Engineer: The target is UPF0102 protein BCAN_A0183 from Brucella canis: MTDLREKKRIAFFRGHSAERLAAFALMLKGFRIVARRYRTRLGEIDLIARRGDLVLIVEVKARASFEAAQFAVTPQAMRRIEAAADLWLQRQTDRARLSLRFDMVAVLPRRWPKHVPAFFTAGHYG
The starting antibody, heavy and light variable domains: VH: EVQLVESGGVLVKPGGSLKLSCAASGFTLSDYYMSWVRQTPEKRLEWVATISKGRGYTYYTDDVKGRFTVSRDNARNNLFLQMSHLRSEDTGIYYCSRRYLVTQKGFWGRGTTLTVSS VL: DIQMTQSPTSLSVSVGETVTITCRISENADLFVAWYQQKEGKSPQLLVYAASNLADGVPSRFSGSGSGTQYSLKINSLQSEDFGNYYCQHYRTSRLTFGGGTKVEIK

Co-folded model of the target and the binder:
Amino acid sequence: MTDLREKKRIAFFRGHSAERLAAFALMLKGFRIVARRYRTRLGEIDLIARRGDLVLIVEVKARASFEAAQFAVTPQAMRRIEAAADLWLQRQTDRARLSLRFDMVAVLPRRWPKHVPAFFTAGHYG
Amino acid sequence: EVQLVESGGVLVKPGGSLKLSCAASGFTLSDYYMSWVRQTPEKRLEWVATISKGRGYTYYTDDVKGRFTVSRDNARNNLFLQMSHLRSEDTGIYYCSRRYLVTQKGFWGRGTTLTVSS
Amino acid sequence: DIQMTQSPTSLSVSVGETVTITCRISENADLFVAWYQQKEGKSPQLLVYAASNLADGVPSRFSGSGSGTQYSLKINSLQSEDFGNYYCQHYRTSRLTFGGGTKVEIK
């Protein structure tokens, strides 16, 4: 991504547009979107998607390249996402059956979104 | 340094009751999902119970529901497993385990042995 | 309930051999699989999580793989300290299920 016009087009993908495209890509994989921009006092989750007992906690990154998307997620952000996910989970009536996976979706200019399963250390284990 | 030390395992007759303890040091219990896992004499590992971080929602394997209660004392940083109506099938080594989270390592205690027999 | 079938139940092998342990799970595990090692008189120790990620400090001769309903743990060039029991685990956020175990012992 070296074209100046391309850099301006990347700014277009910020916010709701990137999240809608990411949501659509996940729905094509059979996921149902159960929350968008899920806010809590502890943090915010871009998307929560579900397929059966699998729950995706999704961070959406709209960047010029996949490398840039990978570096956009910090340890502090991960801790906040985990905290918000735990609050969401506690509100679910079937929470005992659920498995949370922490995924990233990279939204790149003029490319289909790249879904990275388990981009973060997966849920609760051990 | 993180440590988990289980205690309270003894010989108990069927139908009896017992409370196991797990003393935690080096971390705050209520910041983590904590589980009890037992190992049978046949060396099978069986999940028993989990208590969630924060509010402490509890989860149990089916065969202990109504008989076992997991709890914690945040002031003393202790995890407990209250057991009642004990059966010979409950015999085993009981481990206290700190579950892994996205950015945090898990940990297993050394276990305490419960024997349920006549 | 999830049923987990771990095979083989036991192995008798020599140092330097390659060992593969398999875990079949009654439904899609979605990579929520861990592997544990337990030496005599010790608590279980995590080797692999999320199907293929090595836990900190685990030698590279260990590897995990698999997807869907079938997962494997491989030990390349087995060392004398690798004898012991091995368990697969399917994990949910609140609940855990373990395989029946595999005893790896010296031939």
């Amino acid at each position: 991504m070296t074209d100046l016009r391309e850099k301006k087009r990347i700014a277009f993908f910020r916010g709701h547009s990137a999240e809608r495209l990411a949501a659509f890509a996940l729905m094509l994989k059979g996921f149902r979107i159960v929350a968008r921009r899920y806010r809590t006092r502890l943090g915010e989750i871009d998307l929560i998607a579900r397929r059966g007992d699998l729950v995706l906690i999704v961070e959406v990154k709209a960047r010029a390249s996949f490398e840039a998307a990978q570096f956009a997620v910090t340890p502090q952000a991960m801790r906040r996402i985990e905290a918000a996910a735990d609050l969401w989970l506690q509100r679910q009536t079937d929470r005992a059956r659920l498995s949370l996976r922490f995924d990233m979706v990279a939204v790149l200019p003029r490319r289909w979104p790249k879904h990275v399963p388990a981009f973060f250390t997966a849920g609760h284990y051990g | 340094e993180v440590q988990l030390v289980e205690s309270g395992g003894v010989l108990v007759k069927p139908g009896g009751s017992l409370k196991l303890s797990c003393a935690a040091s080096g971390f705050t219990l209520s910041d983590y999902y904590m589980s009890w896992v037992r190992q049978t004499p046949e060396k099978r590992l069986e999940w028993v119970a989990t208590i969630s971080k924060g509010r402490g929602y509890t989860y149990y394997t089916d065969d202990v529901k109504g008989r076992f209660t997991v709890s914690r004392d945040n002031a003393r940083n202790n995890l407990f497993l209250q057991m009642s109506h004990l059966r010979s099938e409950d015999t085993g080594i009981y481990y206290c385990s700190r579950r892994y989270l996205v950015t945090q390592k898990g940990f297993w205690g050394r276990g305490t042995t419960l024997t349920v027999s006549s | 309930d999830i049923q987990m079938t771990q095979s083989p139940t036991s192995l008798s092998v020599s140092v330097g051999e390659t060992v593969t342990i398999t875990c079949r799970i009654s439904e899609n595990a979605d990579l929520f699989v861990a592997w544990y090692q337990q030496k005599e008189g010790k608590s279980p120790q995590l080797l692999v999580y999320a199907a293929s990620n090595l836990a900190d400090g685990v030698p590279s001769r260990f590897s995990g793989s698999g997807s869907g309903t079938q997962y494997s743990l491989k030990i390349n060039s087995l060392q004398s300290e690798d004898f012991g029991n091995y368990y697969c685990q399917h994990y949910r956020t609140s609940r855990l299920t373990f395989g029946g175990g595999t005893k790896v012992e010296i031939k």
Each chain is numbered sequentially as shown. What does the site look like?

Analyst: It joins a helix carrying M78, E82, D86 and Q90 to a strand running from L98 to F102, with F120 to Y125 alongside. So it offers acids, arginines and greasy patches together. Structures and outcomes here are all computed, none measured; real binding is unknown.

Engineer: The first design makes three light-chain edits: D to H at position 30 in CDR-L1, and S to T at 94 and R to F at 95 in CDR-L3. What do the old residues do?

Analyst: D30 forms a salt bridge with the target's R51 and packs on L54. S94 hydrogen-bonds to the backbone of A96, while R95 has no lasting contact. The set is favored by the calculation, so all three edits enter the baseline. H30 keeps L54 but loses the salt bridge, T94 keeps its hydrogen bond and adds packing on A96, and F95 only grazes A96. Threonine's extra methyl may help, but the whole pose shifts, so no single edit earns the credit.

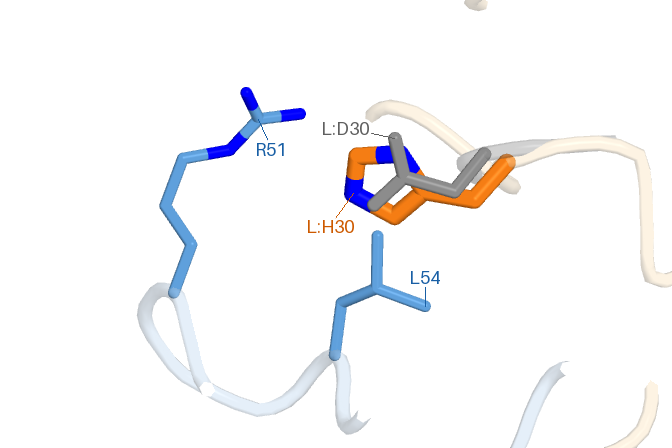
Light D30H, with target residues R51 and L54; the old side chain is gray, the new one orange and the target's residues blue. In every panel, a dashed line is a polar contact in that particular model; the text counts only contacts that most of the models share.

Engineer: Next, two light-chain edits: F to Y at position 32 in CDR-L1 and Y to I at position 49 in the framework.

Analyst: F32 lies against L54, S99, L100 and R101; Y49 packs on T121. Predicted affinity decreases, and the baseline stands. Y32 gains hydrogen bonds to the backbone of L100 and F102 and touches R101 and A118, but gives up L54. I49 has only a slight contact with A122. Losing the aromatic ring at 49 probably costs packing, though the two edits can't be separated.

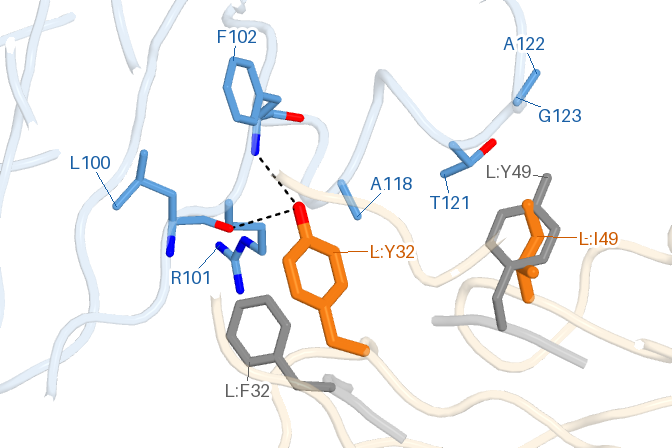
Light F32Y and Y49I, with target residues L100, R101, F102, A118, T121, A122 and G123.

Engineer: What about three heavy-chain edits: Y to W at positions 57 and 59 in CDR-H2, and R to S at position 98 in CDR-H3?

Analyst: Y57 packs on Q90. Y59 hydrogen-bonds to R95 and packs on A96. R98 touches nothing steadily. Computed binding goes down sharply, and the edits are dropped. The model can't place this design reliably on the target, so there are no new contacts to read. Tryptophan is bulkier than tyrosine and lacks its hydroxyl, which may be a poor match here, but R98S is a third possible cause.

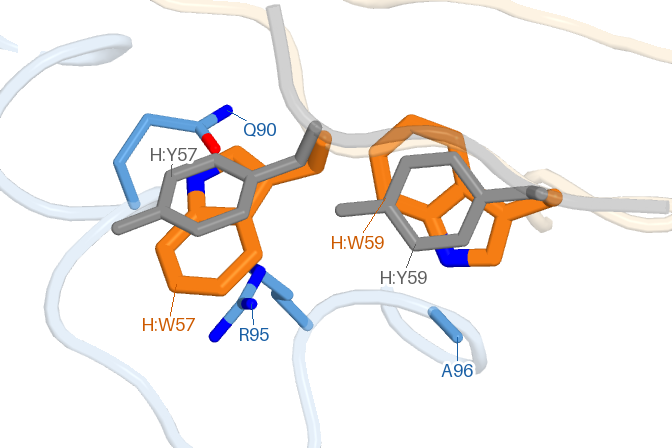
Heavy Y59W and Y57W, laid onto the earlier design's pose, with target residues Q90, R95 and A96.

Engineer: Back to light position 32, now F to L, together with Y to D at position 91 in CDR-L3.

Analyst: F32 still covers L54, S99, L100 and R101, while Y91 just brushes S99. The pair is computed to be favorable and joins the baseline. Yet L32 packs only on R101, and D91 touches S99 as lightly as before. Elsewhere, light H30 gains a backbone hydrogen bond to R101, and light T93 one to the backbone of L100. The contacts at the edited positions don't explain the gain.

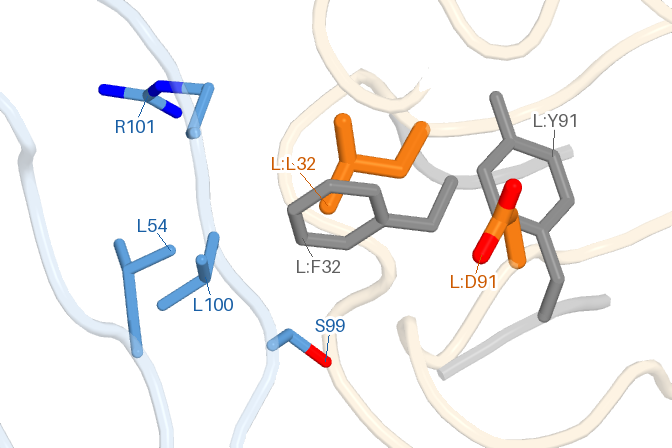
Light F32L and Y91D, with target residues L54, S99, L100 and R101.

Engineer: Then Y to F at heavy position 57, with R to Y at 92 and F to I at 95 in CDR-L3 of the light chain?

Analyst: Y57 packs on Q90 and R95. R92 is busier: a salt bridge with D53 and hydrogen bonds to S99 and the backbone of R97. F95 grazes A96. This design is disfavored by the calculation, so the baseline is unchanged. F57 and I95 keep their predecessors' contacts, but Y92 merely packs on S99. Losing the positive charge opposite D53 is a likely cost, although the pose also shifts.

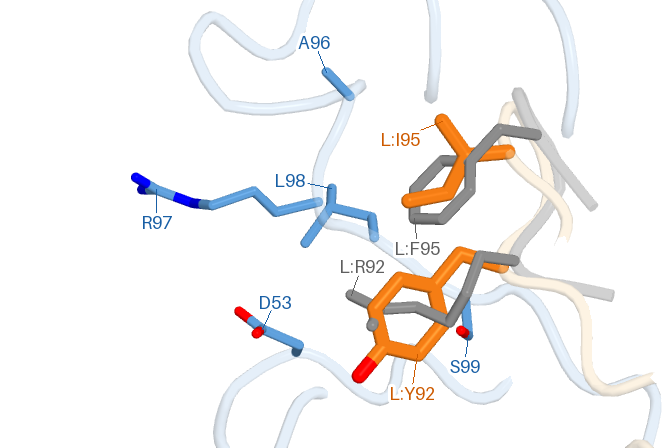
Light R92Y and F95I, with target residues D53, A96, R97, L98 and S99.

Engineer: The next design changes G to I at heavy position 54 in CDR-H2 and Y to D at heavy position 100 in CDR-H3.

Analyst: G54 makes no steady contact; Y100 packs on E82 and Y125. Predicted affinity increases, and both edits carry forward. I54 now packs on L87, a plausible greasy match. D100 loses the tyrosine's packing and sits near E82, where two negative charges should repel, so its own contacts offer no reason for a gain. Heavy V102 also picks up M78 and Y125.

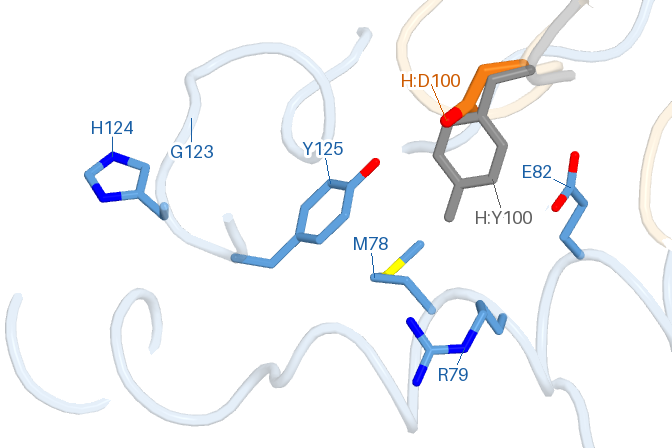
Heavy Y100D, with target residues M78, R79, E82, G123, H124 and Y125.

Engineer: Does swapping two CDR-H3 residues matter: Q to G at heavy position 104 and G to Q at heavy position 106?

Analyst: Q104 skims L100, and G106 touches nothing. Computed binding is essentially unchanged, so the baseline stays put. Neither new residue holds a steady contact, and heavy V102 loses Y125. The flat result fits two positions that contribute little directly.

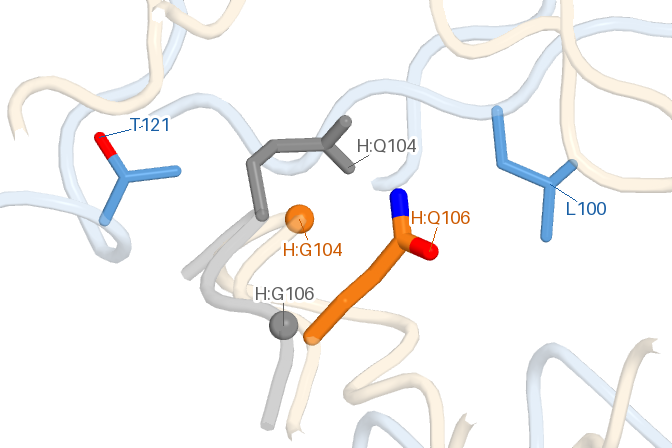
Heavy Q104G and G106Q, with target residues L100 and T121.

Engineer: Now three light-chain edits: L to V at position 32, N to D at position 53 in CDR-L2, and T to L at position 93 in CDR-L3.

Analyst: L32 packs on R101, N53 lightly touches T121 and A122, and T93 packs on L100 while hydrogen-bonding to its backbone. The trio is computed to be unfavorable and goes no further. V32 keeps R101, the binder's D53 packs on A122, and L93 packs on L89 and L100 but can't make the hydrogen bond. That lost polar contact may outweigh the added grease, though the edits aren't isolated.

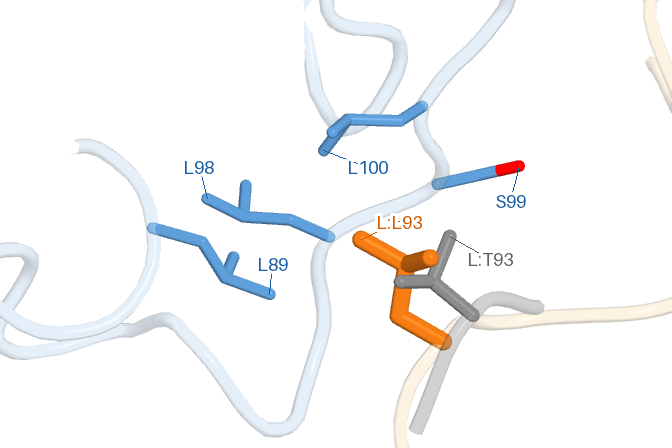
Light T93L, with target residues L89, L98, S99 and L100.

Engineer: Q to G at heavy position 104 returns, this time with R to K at heavy position 55 in CDR-H2 and L to Y at light position 96 in CDR-L3.

Analyst: Only Q104 has any contact to lose, a faint one with L100. The calculation favors this combination, and it becomes the baseline. None of the three new residues touches the target steadily. Light A50 now packs on A122 and light R92 hydrogen-bonds to S99, while heavy L101 loses a backbone hydrogen bond to E82. The benefit might be indirect; the contacts don't settle it.

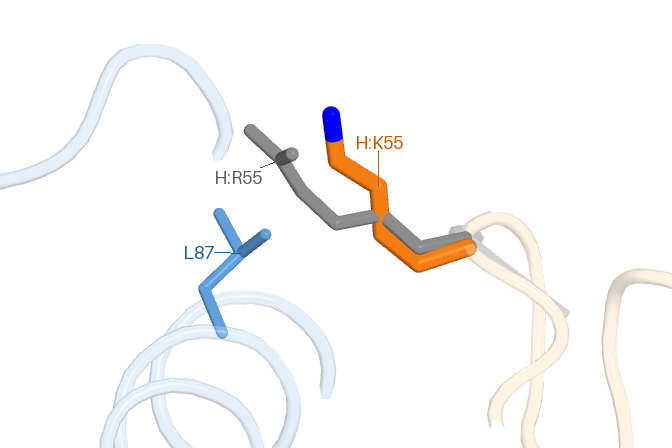
Heavy R55K, with target residue L87.

Engineer: Could Y to Q at heavy position 57 work alongside R to H at light position 92?

Analyst: Y57 packs on Q90, and R92 holds D53, S99 and the backbone of R97. Predicted affinity barely moves, so neither edit is kept. Q57 still packs on Q90 and adds a hydrogen bond to R95. H92 only skims L98 and S99, without the salt bridge. The polar gain at 57 may offset the loss at 92, but the pair can't prove it.

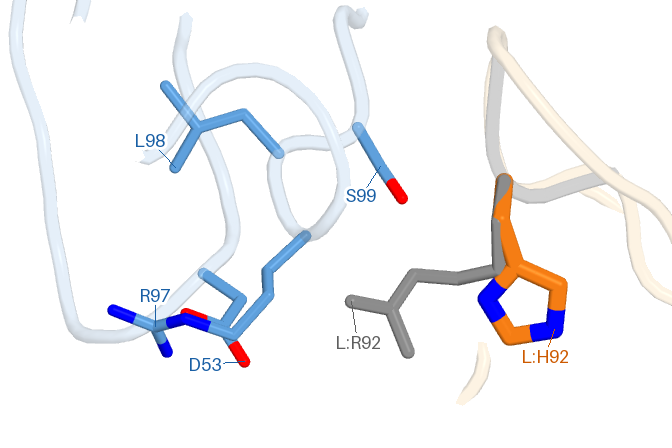
Light R92H, with target residues D53, R97, L98 and S99.

Engineer: And V at both of those positions, heavy 57 and light 92, plus L to Y at light position 32?

Analyst: The old residues are Y57 on Q90, R92 with its salt bridge and hydrogen bonds, and L32 on R101. Computed binding goes down, leaving the baseline as it was. V57 keeps Q90, and Y32 packs on R101 and T121. V92 has only glancing contacts from A96 to S99. An uncharged valine can't replace arginine's pairing with D53, a probable part of the cost.

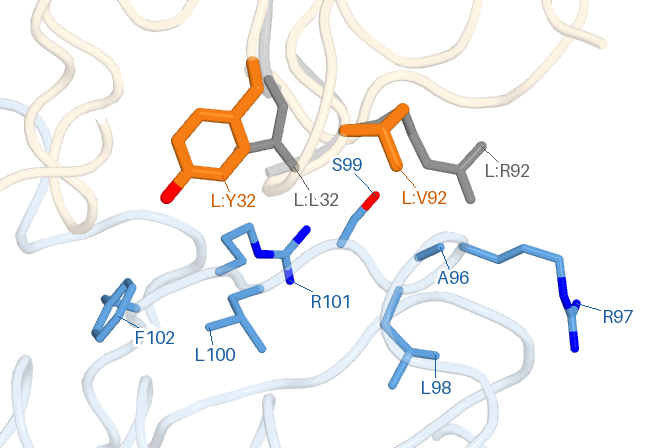
Light L32Y and R92V, with target residues A96, R97, L98, S99, L100, R101 and F102.

Engineer: Three heavy-chain edits follow: K to R at position 53 and Y to F at 57, both in CDR-H2, and R to A at 99 in CDR-H3.

Analyst: K53 forms a salt bridge with E82 and packs on D86, Y57 packs on Q90, and R99 has no steady contact. The calculation strongly disfavors the set, and the baseline holds. Oddly, R53 repeats both of lysine's contacts, and F57 keeps Q90 and adds R95. The losses lie elsewhere: heavy V102's backbone hydrogen bond to T121, and packing by L101 and T103. The contacts don't show which edit causes them.

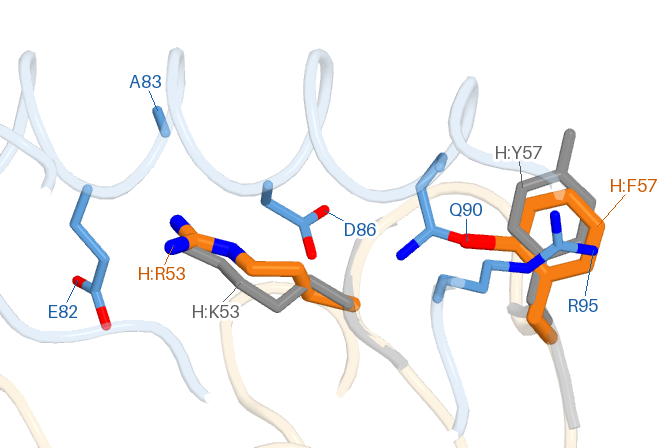
Heavy K53R and Y57F, with target residues E82, A83, D86, Q90 and R95.

Engineer: What if the CDR-H3 tip turns polar, with L to K at heavy position 101 and V to H at heavy position 102?

Analyst: L101 packs on E82, D86 and L100. V102 packs on M78, E82, F102 and F120, and its backbone hydrogen-bonds to T121. Predicted affinity decreases greatly, and both edits are rejected. K101 hydrogen-bonds to the backbone of L100, and H102 bonds to and packs on E82, but M78, F102 and F120 are abandoned. Trading greasy side chains for polar ones probably suits this pocket badly.

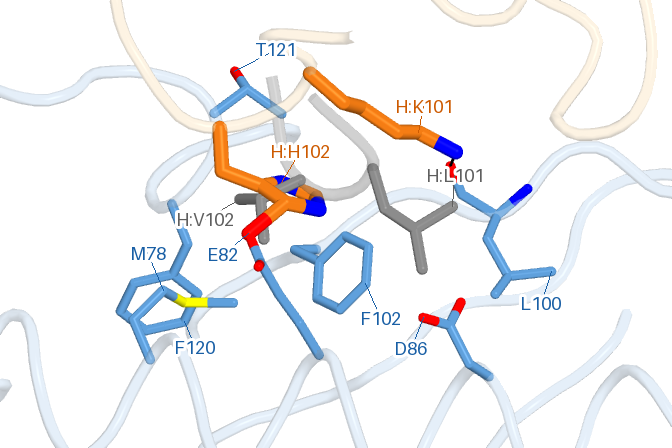
Heavy V102H and L101K, with target residues M78, E82, D86, L100, F102, F120 and T121.

Engineer: Is a larger residue better there: V to Y at heavy position 102, with L to N at light position 32?

Analyst: V102 has the contacts just described, and L32 packs on R101. The pair is computed to be highly unfavorable, so the baseline remains. Y102 keeps F102 and F120 but loses M78, E82 and the backbone hydrogen bond to T121. N32 swaps its packing for a hydrogen bond to the backbone of L100. Tyrosine's bulk may not fit where valine does, but N32 could share the blame.

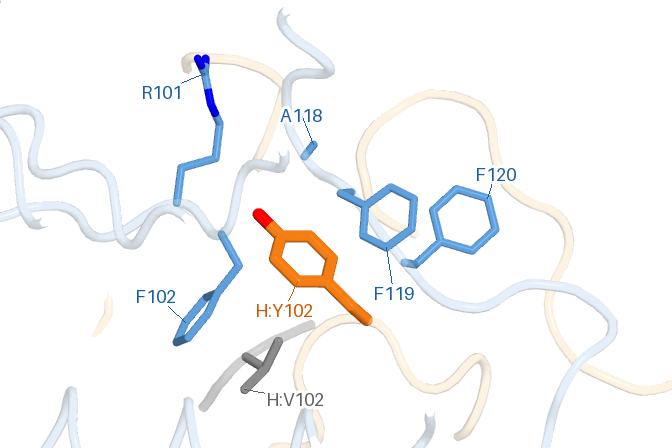
Heavy V102Y, with the old binder laid onto the new pose and target residues R101, F102, A118, F119 and F120.

Engineer: Which design finishes best?

Analyst: The baseline set by the design with heavy K55 and G104 and light Y96. Its predicted affinity is far above the start's. Its sequences: VH: EVQLVESGGVLVKPGGSLKLSCAASGFTLSDYYMSWVRQTPEKRLEWVATISKIKGYTYYTDDVKGRFTVSRDNARNNLFLQMSHLRSEDTGIYYCSRRDLVTGKGFWGRGTTLTVSS VL: DIQMTQSPTSLSVSVGETVTITCRISENAHLLVAWYQQKEGKSPQLLVYAASNLADGVPSRFSGSGSGTQYSLKINSLQSEDFGNYYCQHDRTTFYTFGGGTKVEIK

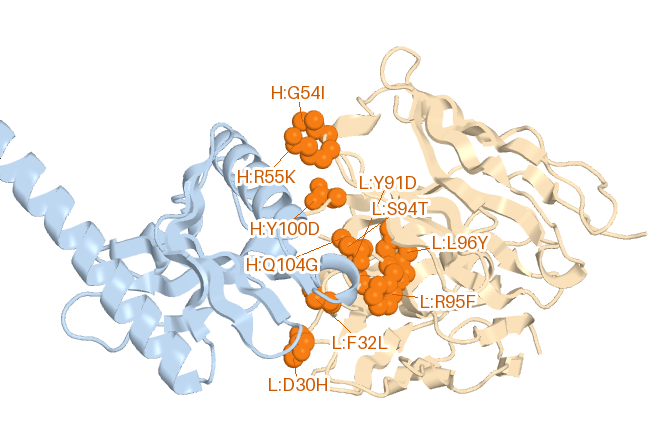
The whole final complex, target pale blue and binder pale orange, with side chains that differ from the start as orange spheres.

Engineer: So what does this target want from a binder?

Analyst: The predictions favor a compact, greasy CDR-H3 tip: heavy L101 and V102 against M78, L100, F102 and F120. Avoid polar replacements there, and be wary of tyrosine at 102. Beside it, heavy K53 supplies positive charge to E82 and D86; arginine keeps those contacts, but its only test comes in a failed set.

Heavy Y57 and Y59 cover Q90, R95 and A96. Tryptophan at both looks risky, while glutamine at 57 seems tolerable. On the light chain, R92 suits D53, S99 and the backbone of R97. Tyrosine and valine there appear in weaker designs; histidine breaks even only alongside Q57. A small hydroxyl side chain suits 93 and 94, where threonine reaches the backbone of L100 and A96.

Light 32 favors leucine in the final setting, though every test there is paired with other edits. Heavy D100 near E82 is tolerated, not a charge pattern to copy. Heavy I54 looks useful against L87, but it too is never tested alone.